Fitting a nanobody to a bacterial OB-fold protein

How can a binder grip a surface where greasy side chains lie among acids and bases? It has to cover the nonpolar patches while offering new partners to the polar groups it takes out of water. That is the problem posed by this site on a bacterial Zn-ribbon domain-containing OB-fold protein. Every structure and binding outcome here is computed, not measured.

The target sequence: MAKHDYDFSNLNPTATVLRKLDPIVIEKPRAPIHIHTYGGESPFFRGLTEGKLLATRCVNKKCKPAGKEGHVFLPPRVYCPDCLERTEWIDVTERARKTARIHTHITVAHPGAFNRVPIPCELISVEIEGVSTIIMSQLRGAKPEIGMPIEPVFETAHPTFTILDLAWVPRKA

The starting nanobody, and first running best: QVQLVESGGGLVQAEGSLRLSCLVSGDFSDFVTMGWYRQAPGKQREFVARIDPFGGTDYADSVRGRFTISKDNSKKTLYLQMGSLQPEDTAVYYCRLLNDPPYWGQGTQVTVSS

Here is the predicted structure of the unmutated complex.
């Protein structure tokens, strides 16, 4: 009979037998811990805690049209998906305040497994002038309409360091 | 709203060294890309060096191995250490902060004599 080298005695199972036979029923609580790194997107989440919306821009002359700003990515892309060259980080907070609009929307009536936003909530996709991509976020304080002018608001007092630090409200005239 | 003040330029002999500084003040994020550009007389402004929020750097081929970009976020200062200077490095050097719209400093003159 082969013996295993591995020592299982450090395991601390918490299973409780609820029924011994026909069938056996046990309770085993689980509290998985997920450790996430944002990798190259870390500046975006740090920016949210400072009230800043940080994007990336392709600066490869071979990739961008002559005389025009290169593609701007939000959420950020550390490398341009078209040319694969390294991007530059740019603060687009003021552009967003002046030009952001709802592209599409949906009302979420039932939370997902990790949804920490009160339901019902308004999930929106946001377009910003000169930004090549669409960012998904939440609308607060109004019923959404396609094309509605909006502006970003930030959780800077008690940040979560997640996308939940960003939300959108109707833009004041 | 954001000010960029370059300093550290001057006259230096060939093969000499200079350290340029750019002090940034106002409402800006430390997590944008920052860089140095230069403009020689009669030429267009050209890229010299940039540093991203992770400390990753990129250089123009003409200065790679001779120049080093760095930053000190606590002092809000961007640096360019220039070594092995040649007369071709003579230019006005500008620092740049990648806000929208982008910010430029007023420039500092670097003159490299033979």
């Amino acid at each position: 009979m082969a013996k295993h080298d591995y020592d299982f005695s450090n395991l601390n199972p918490t299973a409780t037998v609820l029924r011994k036979l026909d069938p056996i029923v046990i309770e085993k609580p689980r509290a998985p811990i997920h450790i996430h790194t944002y990798g190259g997107e870390s500046p975006f989440f740090r920016g949210l805690t400072e009230g800043k919306l940080l994007a990336t821009r392709c600066v490869n002359k071979k990739c961008k049209p002559a005389g025009k700003e290169g593609h701007v990515f939000l959420p950020p892309r550390v490398y341009c998906p078209d040319c694969l060259e390294r991007t530059e980080w740019i603060d687009v907070t003021e552009r967003a305040r002046k030009t952001a609009r709802i592209h599409t929307h949906i009302t979420v009536a039932h939370p997902g497994a990790f949804n920490r936003v009160p339901i019902p909530c308004e999930l929106i996709s946001v377009e910003i002038e000169g930004v090549s991509t669409i960012i998904m976020s939440q609308l607060r304080g109004a019923k959404p309409e396609i094309g509605m002018p909006i502006e970003p608001v930030f959780e800077t007092a008690h940040p979560t360091f997640t996308i939940l630090d960003l939300a959108w409200v109707p833009r004041k005239a | 709203q954001v000010q960029l003040v370059e300093s550290g330029g001057g006259l230096v002999q060939a093969e000499g060294s200079l350290r340029l500084s750019c002090l940034v003040s106002g409402d800006f994020s430390d997590f944008v890309t920052m860089g140095w550009y230069r403009q020689a007389p009669g030429k267009q402004r050209e890229f010299v060096a940039r540093i991203d929020p992770f400390g990753g750097t990129d250089y123009a081929d003409s200065v790679r191995g001779r120049f080093t970009i760095s930053k000190d976020n606590s002092k809000k200062t961007l640096y360019l250490q220039m070594g092995s200077l040649q007369p071709e490095d003579t230019a006005v050097y500008y620092c740049r902060l990648l806000n929208d719209p982008p910010y430029w400093g007023q420039g500092t003159q670097v003159t490299v004599s033979s």

Numbering is sequential along each chain and follows no antibody scheme. Every edit is to the binder, whose binding loops are CDR1, CDR2 and CDR3.

In CDR1, Thr33 rests against target Glu88 and hydrogen-bonds to the backbone of target Trp89 through both backbone and side chain. What does Thr33 to His do to binding? It greatly impairs predicted binding and is dropped. No reliable placement emerges, perhaps because a bulky ring cannot replace a small hydroxyl so close to the target strand.

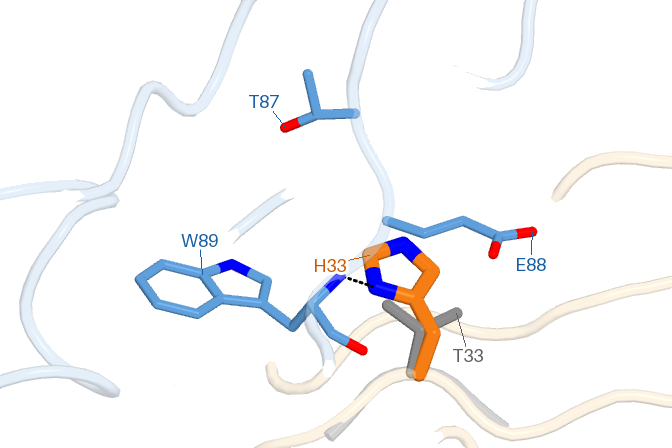
Thr33 to His near target Glu88 and Trp89, with the old side chain gray, the new one orange and target residues blue. Here and below, any dashes link polar atoms that lie close in one sampled model; the discussion ignores those that don't recur across predictions.

Val32 in CDR1 touches target Ile90 and Asp91, while Asp52 in CDR2 forms a salt bridge with target Arg86. Would Val32 to Lys with Asp52 to Gln compromise the hold? Yes, severely in the prediction, so neither is kept. The binder's position becomes uncertain. Crowding at 32 or the loss of charge at 52 could be responsible.

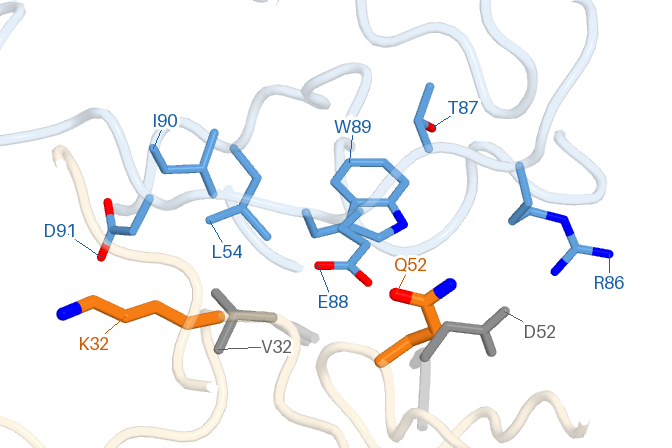
Val32 to Lys and Asp52 to Gln, with target Arg86, Ile90 and Asp91.

Ser29 in CDR1 hydrogen-bonds to target Glu50. Does Ser29 to Arg weaken or strengthen binding? It sharply weakens modelled binding, and serine stays. Arginine might seem suited to a nearby acid, but may be too large here; there is no dependable structure to check.

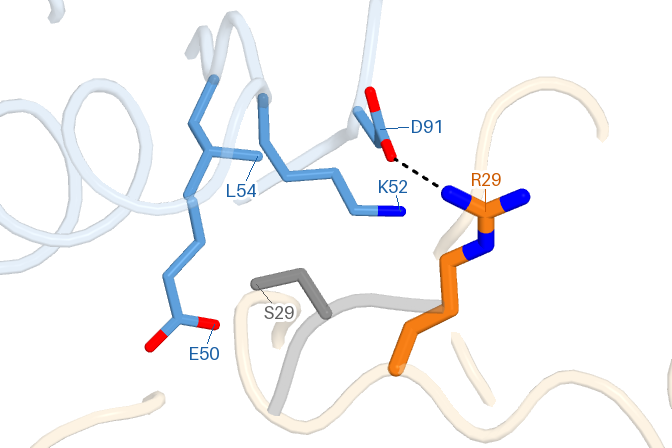
Ser29 to Arg, with target Glu50, Lys52 and Asp91.

The next round combines Val32 to Ala, beside target Ile90 and Asp91, with Arg96 to Val in CDR3, removing a positive charge near target Arg57. Stronger binder, weaker binder or no change? A much weaker binder is predicted, with no clear docking, and the pair is discarded. Lost packing may outweigh any relief from repulsion, though the two effects cannot be separated.

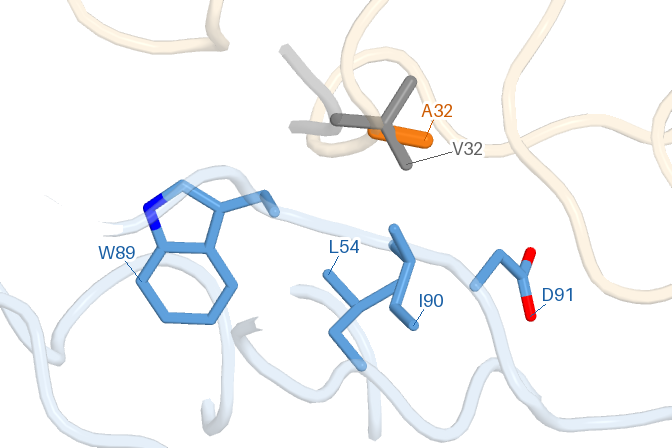
Val32 to Ala, with target Trp89, Ile90 and Asp91.

In CDR2, Arg50 forms a salt bridge with target Glu88, and Phe54 lies against target Gly40 and Pro43. What do Arg50 to Tyr and Phe54 to Leu do? They impair computed binding, so the running best stands. Their contacts are uncertain, but giving up either the charge pair or the broad aromatic face could be costly.

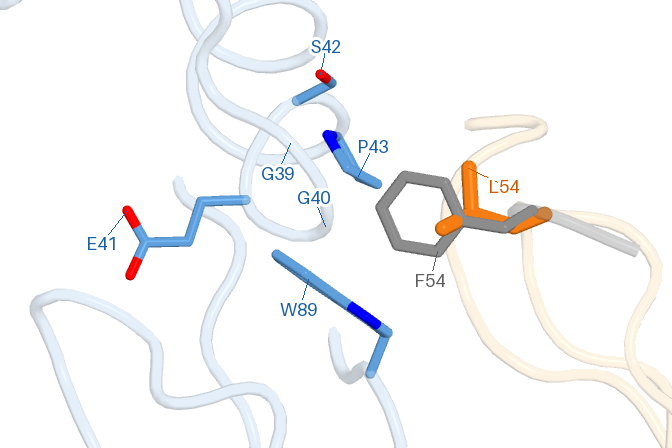
Phe54 to Leu, with target Gly40, Pro43 and Trp89.

Asp27 in CDR1 pairs with the charge of target Lys52, while Asn99 in CDR3 only grazes target Ile90 and Asp91. Would Asp27 to Tyr with Asn99 to Tyr loosen the hold? Yes, the expected hold is far looser, and both are dropped. The model settles on no trustworthy arrangement, possibly because a salt bridge is gone or a new ring lacks room.

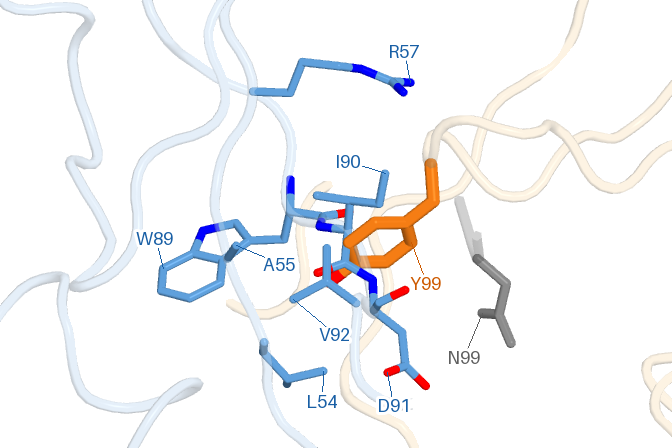
Asn99 to Tyr, laid onto the earlier design's pose, near target Ile90 and Asp91.

Does Asn99 to Ser alone, at that same glancing contact, weaken or strengthen binding? It weakens predicted binding and is not kept. The complex is poorly defined, and the light original contact does not explain the loss.

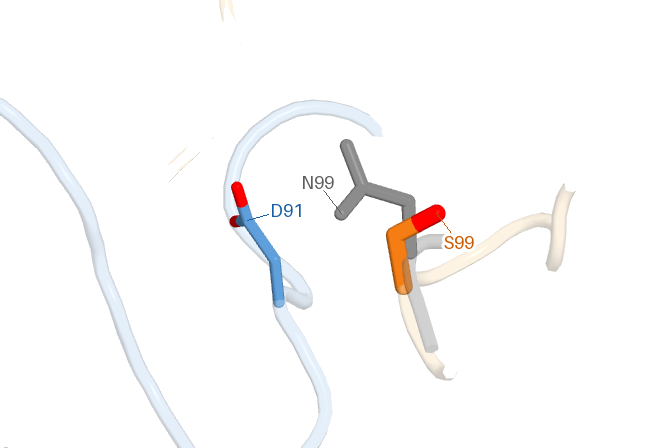
Asn99 to Ser beside target Asp91.

Phe31 in CDR1 leans on target Pro43, Arg46 and Glu50. Leu98 in CDR3 touches target Glu88 and Trp89 and pairs backbones with target Asp91. Do Phe31 to Leu and Leu98 to Asn give a stronger binder, a weaker one or no change? A far stronger one in the prediction, and it becomes the running best.

Leu31 contacts target Pro43, Arg46 and Leu54. Asn98 keeps the backbone pairing, touches target Ile90, and hydrogen-bonds to target Glu88 and the backbone of Trp89, although binder Ser29 loses its bond to target Glu50. An amide plausibly suits this polar strand better than leucine does, but either edit could supply the gain.

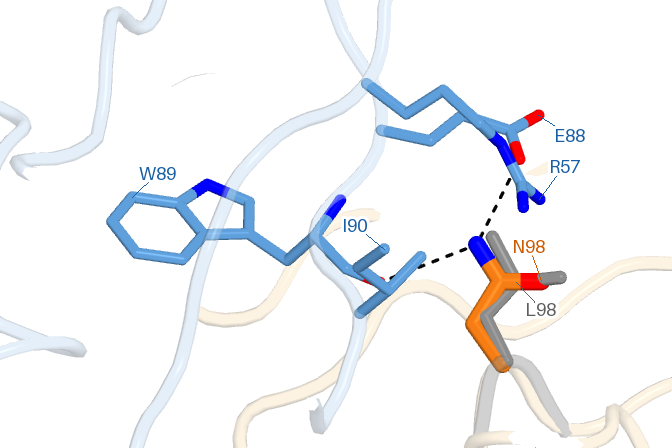
Leu98 to Asn, with target Glu88, Trp89 and Ile90.

In CDR3, Asn99 now just brushes target Asp91, and Pro101 has no lasting contact. What do Asn99 to Asp and Pro101 to Arg do? They enhance modelled binding, and both are carried forward. Asp99 takes over the backbone bond to target Asp91 from Asn98, despite bringing two acids together, while Arg101 finds no regular partner. Binder Phe54 trades target Gly40 for Arg46, and binder Leu31 leaves target Pro43. The loops may sit more comfortably, but the contacts offer no clear cause.

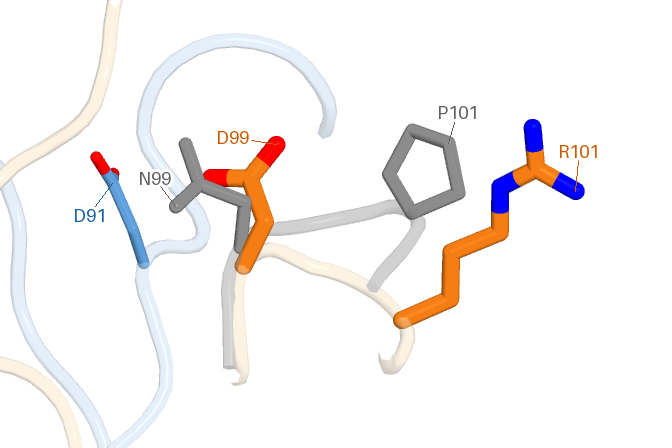
Asn99 to Asp and Pro101 to Arg, with target Asp91.

Pro53 in CDR2 nestles against target Pro43 and Trp89. Asp100 in CDR3 bonds through its backbone to target Arg57 and Asp91, and forms a salt bridge with target Arg95 while lying near target Glu69. Would Pro53 to Ile with Asp100 to Gly compromise the hold? Yes, the computed hold suffers badly, and the running best stays. No convincing placement remains; altered loop stiffness or the missing salt bridge may be why.

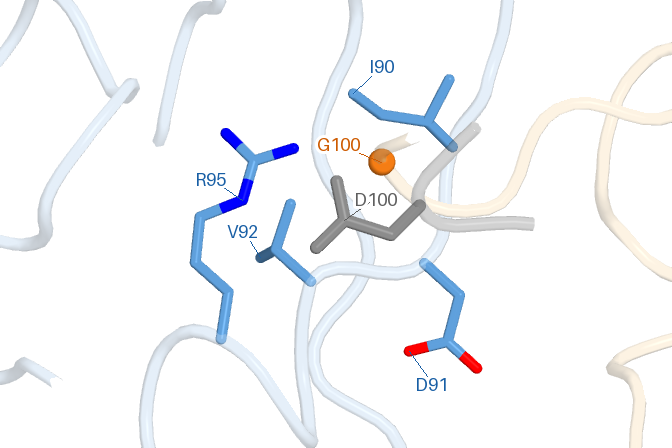
Asp100 to Gly, with target Asp91 and Arg95.

By this round, binder Asp27 scarcely reaches target Lys52. Does Asp27 to Pro weaken or strengthen binding? Neither; predicted binding is about steady, and aspartate stays. Proline makes no persistent contact, suggesting that this position now contributes little directly.

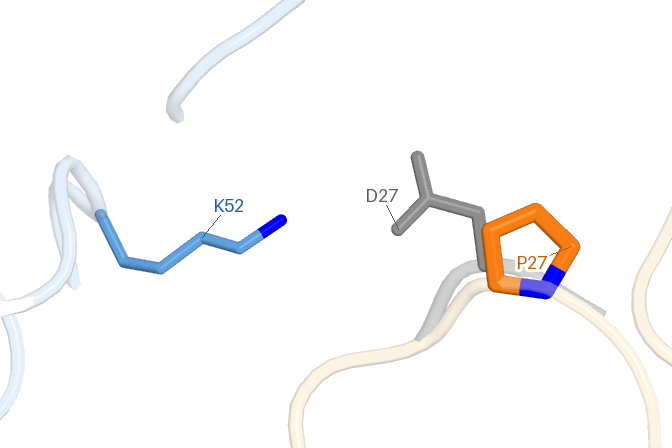
Asp27 to Pro near target Lys52.

Binder Asp52 bridges to target Arg86 and touches target Trp89, while binder Arg96 now bridges to target Glu88, still near target Arg57. Where do Asp52 to Glu and Arg96 to Tyr belong: stronger, weaker or unchanged? Weaker, as modelled, so they are set aside. Glu52 keeps its salt bridge and hydrogen-bonds to target Trp89, Tyr96 hydrogen-bonds to target Glu88, and CDR3 gains contacts with target Arg57 and Arg95. These may not repay the lost charge pair at 96, though the longer acid at 52 could also matter.

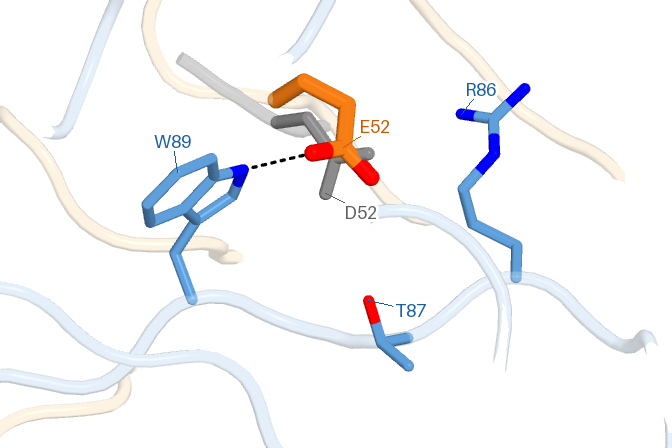
Asp52 to Glu, with target Arg86 and Trp89.

Asp30 in CDR1 sits near target Glu50, and binder Asp99 near its backbone partner, target Asp91, each acid facing an acid. What do Asp30 to Thr and Asp99 to Ser do? They leave expected binding about unchanged and are not adopted. Thr30 has no stable contact and Ser99 keeps the backbone bond, but binder Asp52 and Asp100 lose their salt bridges, perhaps cancelling the reduced repulsion.

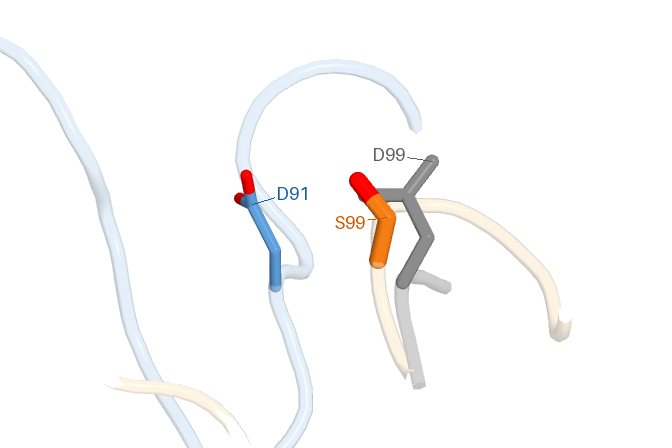
Asp99 to Ser beside target Asp91.

Binder Val32 now fits against target Trp89, Ile90 and Asp91. Would Val32 to Phe compromise the hold? Yes, a large loss is predicted, and valine remains. The binder has no well-defined seat, probably because the ring is too big to lie against this strand.

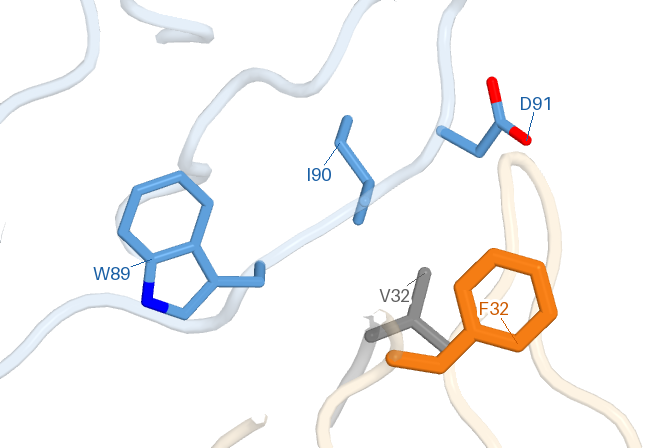
Val32 to Phe, with target Trp89, Ile90 and Asp91.

Binder Leu31 touches target Arg46 and Leu54. Does Leu31 to Tyr weaken or strengthen binding? It strengthens computed binding and joins the running best. Tyr31 hydrogen-bonds to target Glu50 and lies against target Lys52, Leu54 and Asp91. The binder shifts: its Ser29 bonds to target Asp91, its Asp30 moves clear of target Glu50, and its Val32 retains only target Ile90. A ring tipped with a hydroxyl seems to suit this mixed patch, though the shift may contribute too.

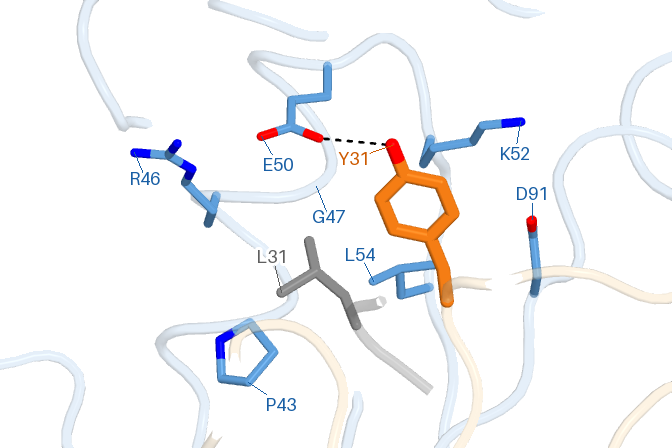
Leu31 to Tyr, with target Glu50, Lys52, Leu54 and Asp91.

The overall best carries Tyr31, Asn98, Asp99 and Arg101, and is predicted to bind far better than the start.

Its sequence: QVQLVESGGGLVQAEGSLRLSCLVSGDFSDYVTMGWYRQAPGKQREFVARIDPFGGTDYADSVRGRFTISKDNSKKTLYLQMGSLQPEDTAVYYCRLNDDRPYWGQGTQVTVSS

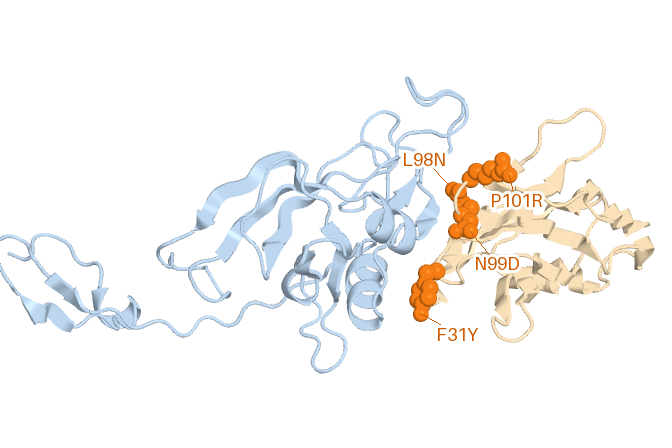
The final complex, with the target pale blue, the binder pale orange and side chains that differ from the start as orange spheres.

What does this target want from a binder? The predictions favor close-fitting partners along the target strand from Glu88 to Asp91: valine at binder position 32, threonine at 33, a positive charge at 96 and an amide at 98. They favor tyrosine at 31 for target Glu50 and Leu54. The best model also keeps a short acid at 52 for target Arg86, nonpolar rings at 53 and 54 for target Trp89 and the nearby helix, and backbone bonds from 99 and 100 to target Arg57. Support for the CDR2 and CDR3 choices comes mostly from paired edits, so it is less certain.

The predictions discourage bulky replacements at 29, 32 and 33. They also give no reason to remove like charges automatically, or to trade a salt bridge for extra contacts.